The target is an acetyltransferase (GNAT) family protein from Mesobacillus foraminis.

Target sequence: MVNLNWRPFTFKEMAFFESVVEDSPAWQTVELNGKALSNFIGEWQSIGEWRIWDIEGELAGITFHLETAPSNGKPWLGTMLVKNSMREKGAAHSMIHSLSQELKDKGSSVLFTGIPIAQNTWAEFLSRCGFEQFKTETSEEGTYLILIRPL

Starting nanobody, numbered sequentially rather than by an antibody scheme: QVQLQESGGGSVQAGGSLKLSCAASGRTFSTYAMGWFRQAPGQDREFVATISSDGILHYADSVKGRFTISRDNAKNTGYLQMNSLKPEDTAVYYCAAIGGFRYLGTSGSLYWGQGTQVTVSS

Modelled complex:
């Protein structure tokens, strides 16, 4: 129904990325943890793909995903950020659906993600997007809830 | 936090072998996934191989059957055995330590070594 498009993120669009990070203070605190945003993007860009998304011609959000995560060789959704003005319009669900269909078409049967165990709001949100709780894992960096989305 | 140093690069004839090492210092290496990536001039850095903290292996299709990744957690060292080398394998090889990779991709840690040159002559 909605006209959803994406393209690979480039640093020419850094101002938009910064604006979405400003809209996402919990992500900024938990995920950036004091790193400069441009360095963070560049480091992870070597391992996976950052995408910029638009809905009906309006920029809507940013995602990061891996097709082959080092932990288990499976696809992983690493980041999903939605501009405040685009929230409550189904943008996140549409973006996850689009990515999931692409991965399915490439032969994948599941999409993984993980969140800090204390982020109940994120778990509830991901559940509404079709993710199911899978297991918990503990590392030196904390305890995480791993979720899967059947494709 | 984790510092990585590659060694074992060099020049070799096609068909030859090299073994790269990645020595880690700082935090406990055994809780990280470890990977090898490579970058040829004018190309993006590309995935070569990973080994998870639990020993799960994954290889790029271009190196399957020729390269073997391994790790020795007691020595905080990872390895890449490269056999049947081809000129297309010529690149700077980077070791990576990857913590928290299975999470929102960003709460974990990603550490890179300085790189070691591998050159394969025809």
């Amino acid at each position: 129904m909605v006209n959803l498009n994406w393209r690979p993120f480039t640093f020419k669009e850094m101002a938009f990325f910064e604006s979405v990070v400003e809209d996402s203070p919990a992500w900024q605190t938990v995920e950036l943890n004091g790193k400069a945003l441009s360095n963070f993007i560049g480091e992870w860009q070597s391992i996976g793909e950052w995408r910029i998304w638009d809905i009906e011609g309006e920029l809507a959000g940013i995602t990061f995903h891996l097709e082959t995560a080092p932990s288990n060789g499976k696809p992983w959704l690493g980041t999903m950020l939605v501009k405040n003005s685009m929230r409550e319009k189904g943008a996140a669900h549409s973006m996850i659906h689009s990515l999931s269909q692409e991965l399915k078409d490439k032969g994948s049967s599941v999409l993984f993600t993980g969140i800090p165990i204390a982020q109940n709001t994120w778990a509830e949100f991901l559940s509404r997007c079709g993710f199911e709780q899978f297991k918990t894992e503990t590392s030196e960096e904390g305890t995480y809830l791993i979720l899967i989305r059947p494709l | 936090q984790v510092q990585l140093q590659e060694s074992g690069g060099g020049s070799v004839q096609a068909g030859g072998s090299l073994k790269l090492s990645c020595a880690a210092s700082g935090r406990t290496f055994s809780t990280y996934a470890m990977g090898w990536f490579r970058q040829a001039p004018g190309q993006d850095r590309e995935f070569v191989a990973t080994i998870s903290s639990d020993g799960i292996l994954h290889y790029a299709d271009s190196v399957k059957g020729r390269f073997t990744i391994s790790r020795d957690n007691a020595k905080n060292t990872g390895y890449l055995q490269m056999n049947s080398l081809k000129p297309e394998d010529t690149a700077v090889y980077y070791c990576a330590a990857i913590g928290g990779f299975r999470y929102l991709g960003t709460s974990g840690s990603l550490y890179w070594g300085q790189g070691t040159q591998v050159t394969v002559s025809s």

All structures here are computed, not measured, and every reported effect rests on a score for the predicted interface.

The first design carries G99V/L110Y, both in the nanobody's CDR3, and its predicted binding is weaker than the start's. Originally G99 has no steady contact, while L110 rests against the target's helical residues E43, W44 and I47. The variant cannot be placed with confidence, so its contacts offer no explanation, and neither swap can be blamed alone.

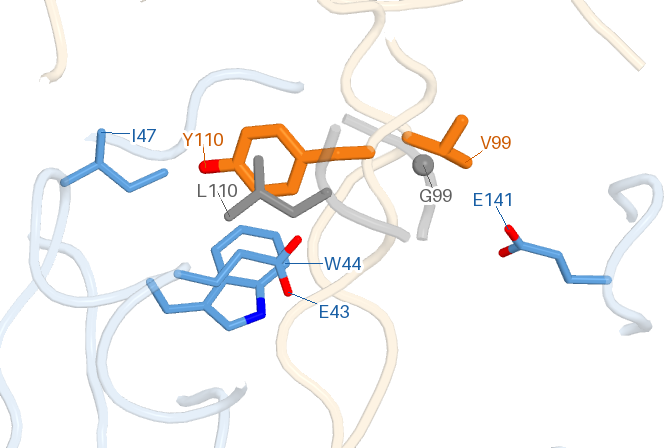
L110Y and G99V beside target E43, W44, I47 and E141, with old side chains in gray, new ones in orange and target residues in blue. Only one of the repeated predictions is pictured each time, with dashes for its possible hydrogen bonds; the text counts only contacts that most of the models share.

With T31N/L104N, in CDR1 and CDR3, the score is essentially unchanged. T31 lies against target E140, which N31 only grazes. L104 packs on target W122 and shares a backbone hydrogen bond with target G114, whereas the polar N104 merely brushes that region. These losses do not explain the even result. The starting sequence remains the current lead.

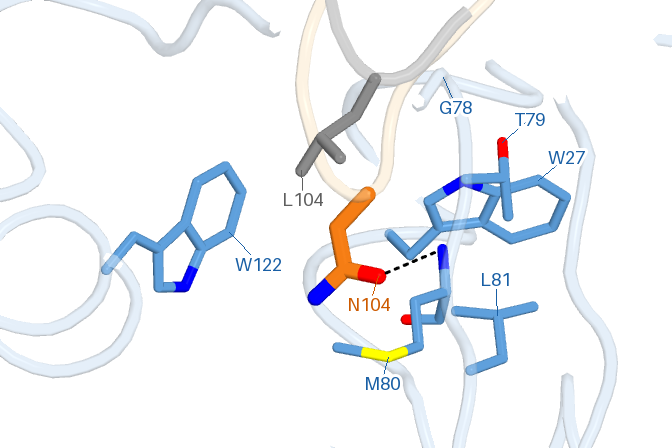
L104N among target W27, G78, T79, M80, L81 and W122, with the old binder laid onto the new pose.

T106G/S109K changes two CDR3 residues, and predicted affinity rises. K109 replaces serine's hydrogen bond to target E141 with a salt bridge and packs against the same glutamate, a natural pairing for a long, positive side chain. G106 gives up threonine's contact with target F40, and the pose shifts. Either the charge pair or a more flexible loop could be responsible. Both swaps are carried forward.

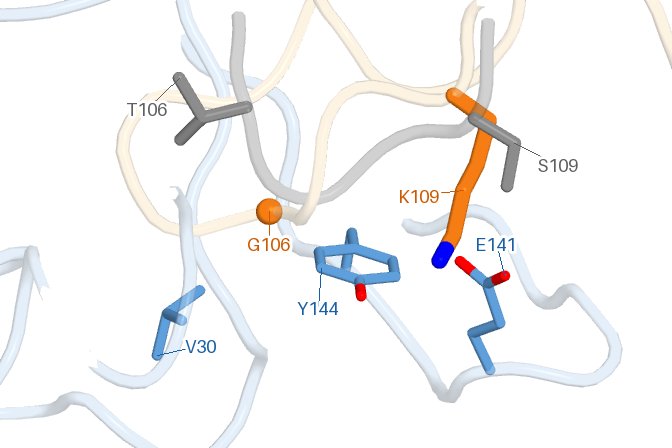
T106G and S109K near target V30, E141 and Y144, with the old binder laid onto the new pose.

Adding I56L/R102Y gives a design that is superior by the score. In CDR2, L56 meets target N72 just as isoleucine does. In CDR3, where R102 hardly reaches target W76, Y102 packs against target W44, L66 and W76 and forms a backbone hydrogen bond with G114. An aromatic ring suits these nonpolar neighbours, making tyrosine the likelier contributor, although it is not tested alone. The binder's G100 and Y103 also gain hydrogen bonds to target S71 and E31, respectively. This design becomes the current lead.

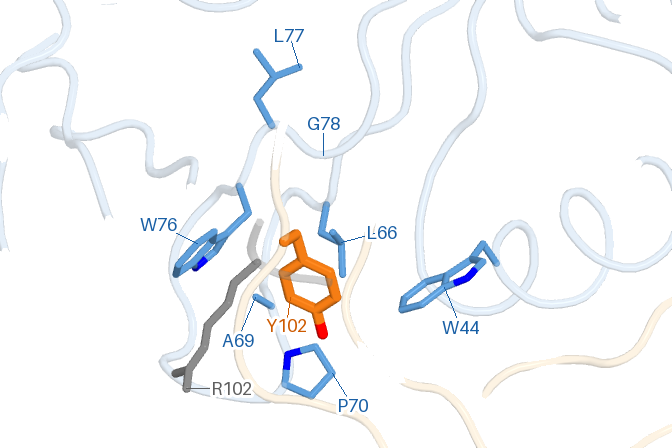
R102Y with target W44, L66, A69, P70, W76, L77 and G78.

The S52Q/G100W design is predicted to bind far more weakly than the current lead. Q52, in CDR2, keeps serine's contact with target S71. W100, in CDR3, retains the backbone hydrogen bond to S71 and adds packing on target W76, K135, E137 and I146. However, the binder's L56 parts from target N72, and its I98 from target I47. The added bulk may unseat neighbouring residues, so more contact at one position need not improve the whole.

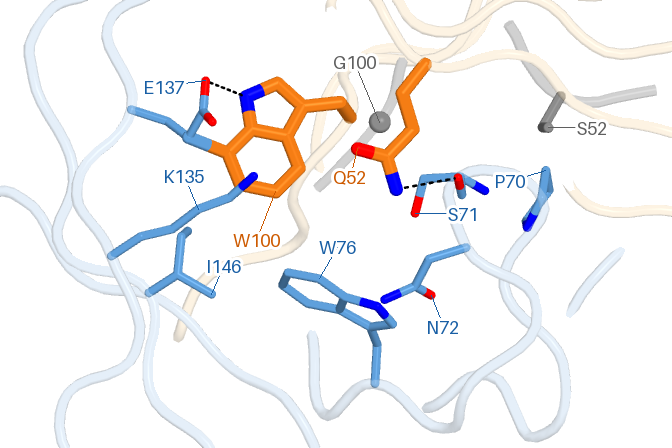
G100W and S52Q with target P70, S71, N72, W76, K135, E137 and I146.

After the single CDR1 swap A33M, predicted affinity falls sharply. Alanine's methyl group sits against P70 in a target loop. The methionine variant has no reliable pose, so the cause can only be inferred: a long side chain may not fit where the two proteins approach so closely.

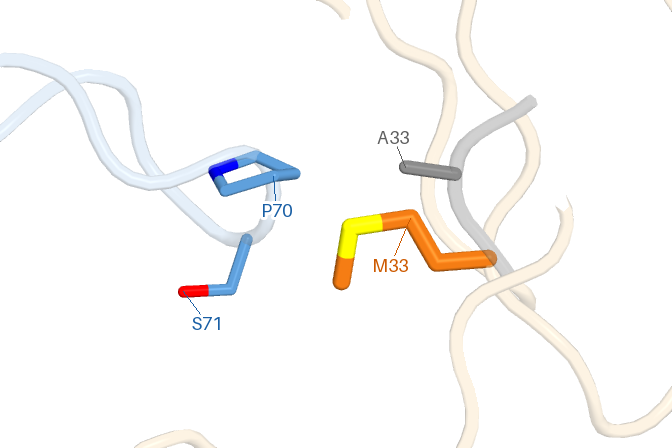
A33M beside target P70 and S71.

L104S, in CDR3, is inferior by the score. In the current lead, L104 nestles among target L77, M80 and L126, with its backbone bonded to target G114. Serine loses that bond and makes only glancing contacts, while the binder's F101 takes over target W44 from Y102. Leucine appears to anchor the loop in a hydrophobic pocket. It lacks these pocket contacts in the starting pose, which may be why the earlier design with N104 fares no worse than the start.

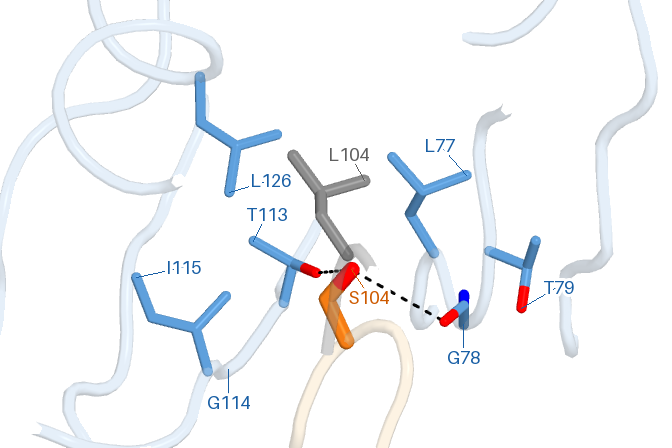
L104S with target L77, G78, T79, T113, G114, I115 and L126.

Predicted binding is weaker with G105A/G106L, which replaces adjacent CDR3 glycines that lie lightly against the target around W27, E31 and G78. Both new residues form backbone hydrogen bonds to target E31. A105 also packs on target P116, and L106 on target F40, W44 and F64. Yet the binder's I98, G100 and F101 lose their contacts with target I47, S71 and I146, respectively. The glycines may permit a loop shape that serves the rest of CDR3 better.

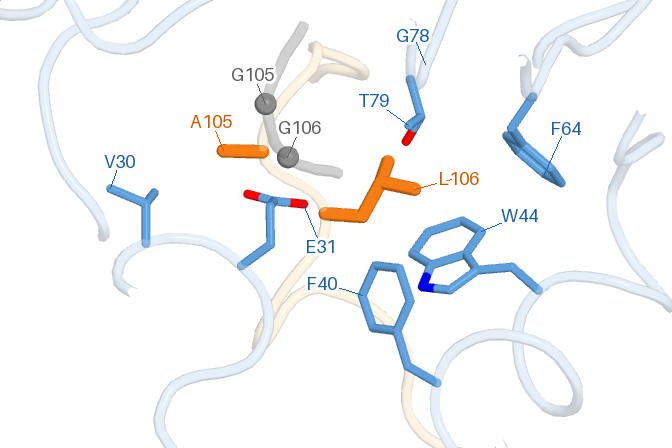
G106L and G105A with target V30, E31, F40, W44, F64, G78 and T79.

A33V/L104D, spanning CDR1 and CDR3, is also predicted to bind more weakly. V33 keeps alanine's contact with target P70 and reaches S71, but the binder's I98 comes away from P70. D104 abandons leucine's pocket and backbone bond, lying against target Y144 instead. Burying a carboxylate among nonpolar residues is costly, which could explain the move, though valine may share responsibility for the result.

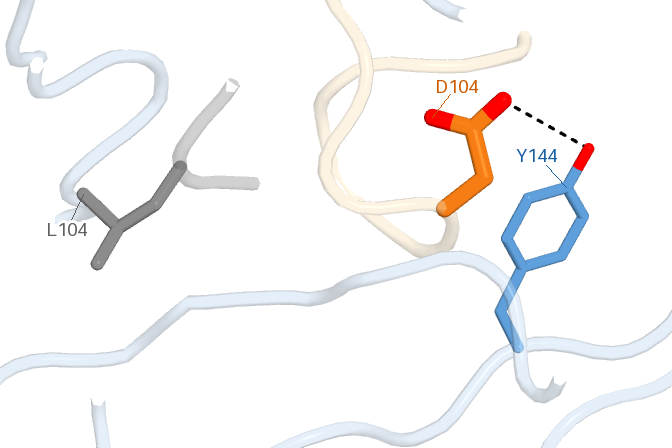
L104D near target Y144, with the old binder laid onto the new pose.

The CDR2 swap T50G makes predicted binding much weaker. T50 packs against target P70, alongside the binder's A33 and I98, and the glycine variant yields no trustworthy pose. Removing the side chain plausibly takes away part of the cradle for that proline, or loosens the nanobody's own strand.

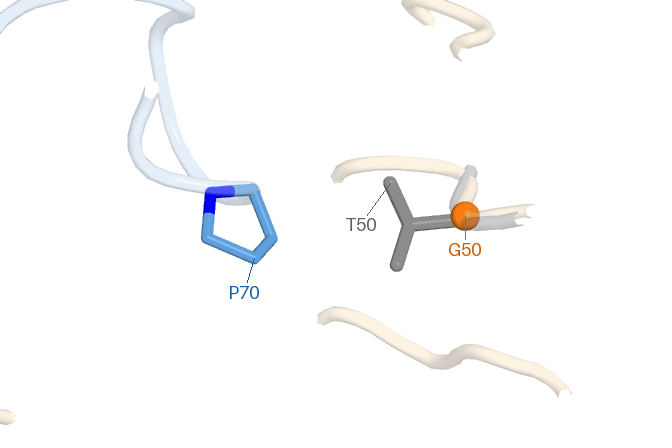
T50G beside target P70, with the variant laid onto the earlier design's pose.

T50V/G106Y, in CDR2 and CDR3, is far inferior by the score. Valine resembles threonine in shape and still packs on target P70, but lacks the hydroxyl. Y106 extends to target V30, P116 and W122, where glycine makes little contact. Meanwhile the binder's Y103 loses its hydrogen bond to target E31, and its F101 leaves target I146. As with L106, a large side chain may distort the loop, but the effect of V50 cannot be separated out.

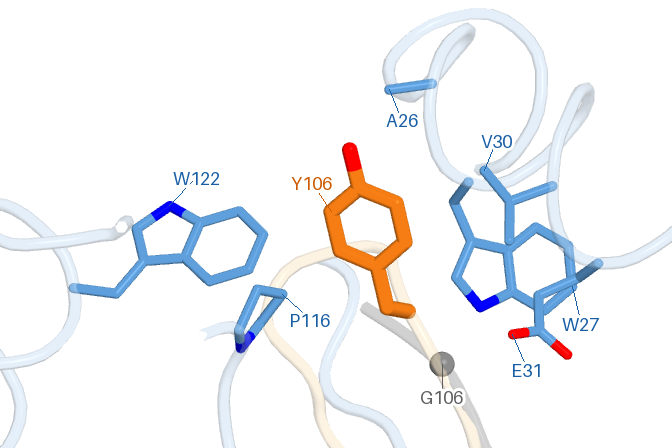
G106Y with target A26, W27, V30, E31, P116 and W122.

Predicted affinity falls with G108F, in CDR3. Glycine only skims target W44, and phenylalanine packs against it. That aromatic pairing comes with the loss of the binder's G100 bond to target S71 and its F101 contact with target W76. Accommodating the ring seems to disturb the other side of the loop.

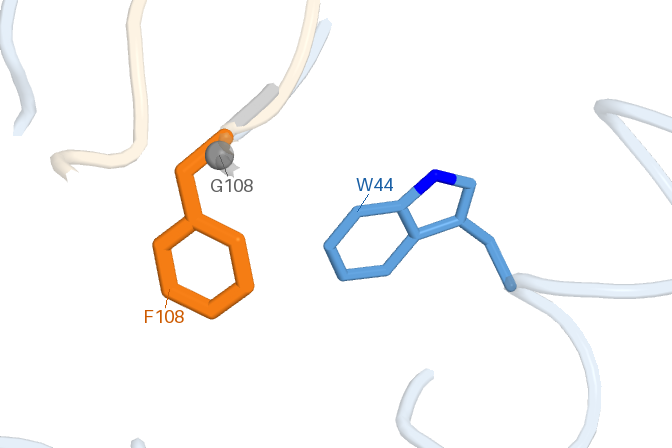
G108F beside target W44.

L110Y, now alone in CDR3 of the current lead, is predicted to bind much more weakly. Tyrosine keeps leucine's contacts with target W44 and I47 but not with E43. The binder's I98 also slips off I47, and the bond from its G100 to target S71 disappears. This helix face appears to suit a compact aliphatic side chain better than a long, flat ring, consistent with the first design.

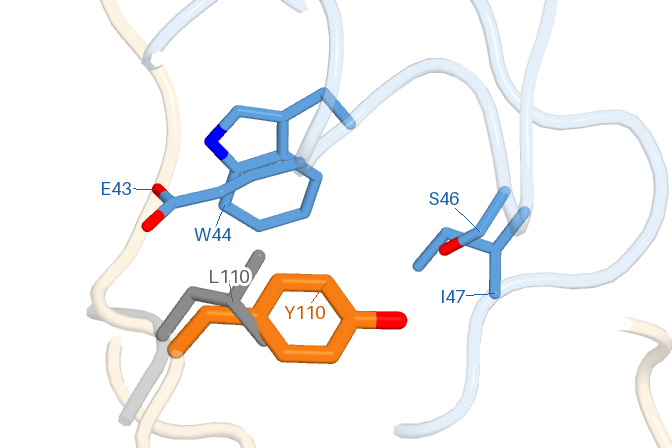
L110Y with target E43, W44, S46 and I47.

With G100P, in CDR3, predicted affinity rises greatly. The backbone hydrogen bond to target S71 persists, as proline's carbonyl can still accept one. The gains lie further along the loop, where the binder's G106 forms a backbone hydrogen bond with target T79 and its S107 packs on target F64. Proline probably holds CDR3 in a favourable shape without the bulk of the tryptophan tried earlier. The swap joins the current lead.

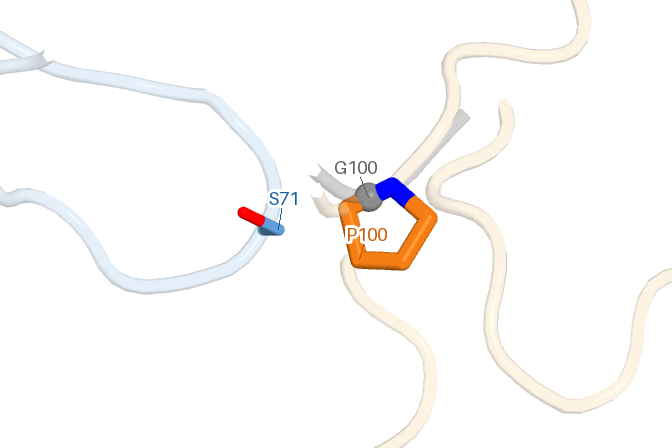
G100P beside target S71.

Predicted binding is far weaker when A33L is introduced into CDR1. Leucine still touches target P70, as alanine does, but CDR2 comes away: T50, S52 and L56 lose target P70, S71 and N72, respectively. New contacts from the binder's G106 and W112 evidently do not compensate. The larger residue seems to act as a wedge, in keeping with the methionine and valine designs.

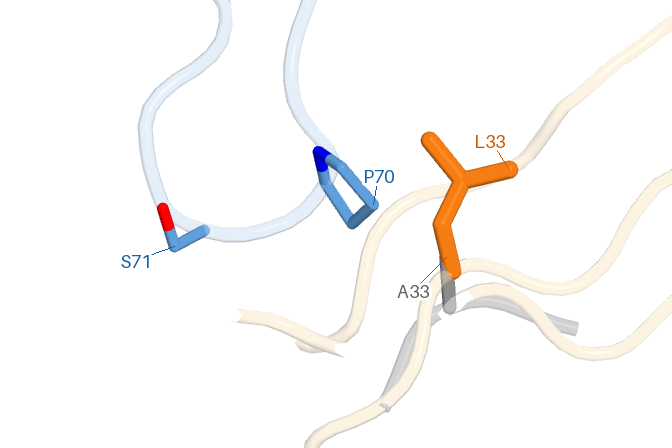
A33L beside target P70 and S71.

F101P places a second proline in CDR3 and is inferior by the score. F101 spans target W76, E137 and I146, while proline reaches only W76. The binder's Y102 takes up E137 and I146 but leaves target W44 and L66, and its P100 loses the bond to target S71. Two adjacent aromatic residues appear necessary to cover both patches, and the extra backbone constraint may also hurt.

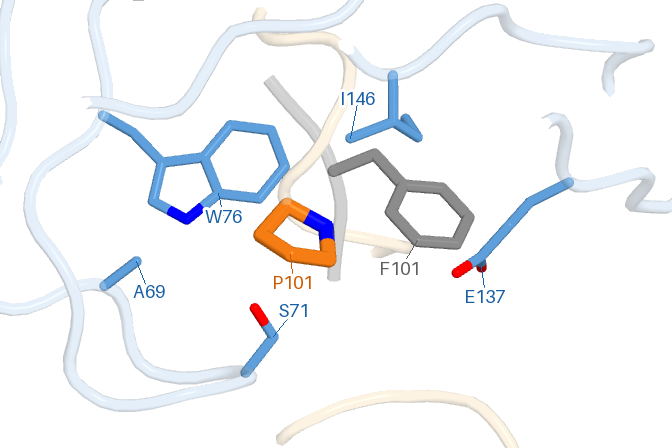
F101P with target A69, S71, W76, E137 and I146.

The best design overall carries I56L/G100P/R102Y/T106G/S109K. It has a confidently modelled interface and is far superior to the start by the score.

Final sequence: QVQLQESGGGSVQAGGSLKLSCAASGRTFSTYAMGWFRQAPGQDREFVATISSDGLLHYADSVKGRFTISRDNAKNTGYLQMNSLKPEDTAVYYCAAIGPFYYLGGSGKLYWGQGTQVTVSS

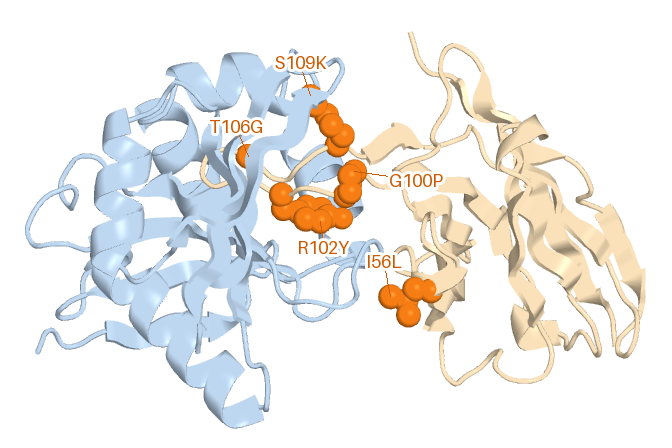
The final complex, with the target in pale blue, the binder in pale orange and side chains that differ from the start as orange spheres.

The predictions favor a binder whose CDR3 fills the target's nonpolar surfaces with well-sized side chains. Aromatic F101 covers target W76, E137 and I146, and aromatic Y102 covers target W44, L66, A69 and W76. Hydrophobic L104 occupies the pocket of target L77, M80, I115, W122 and L126, while aliphatic L110 rests on target E43, W44 and I47. The loop seems best shaped by proline at 100 and glycines at 105, 106 and 108, with its backbone hydrogen-bonded to target W27, S71, T79 and G114.

Around target P70, the predictions favor a close fit from the binder's small A33 and its T50, supported by I98. Positive side chains complement the acidic target loop, with the binder's R27 forming salt bridges to E140 and E141 and its K109 lying against E141.

The changes to avoid in the binder are enlarging A33, stripping the side chain from T50, shortening F101, and putting a polar residue at 104 once its pocket is engaged. Bulky residues at 100, 106, 108 and 110 are also disfavored, although those at 100 and 106 appear only alongside other swaps. Against this target, a new local contact is repeatedly accompanied by lost contacts elsewhere and weaker predicted binding.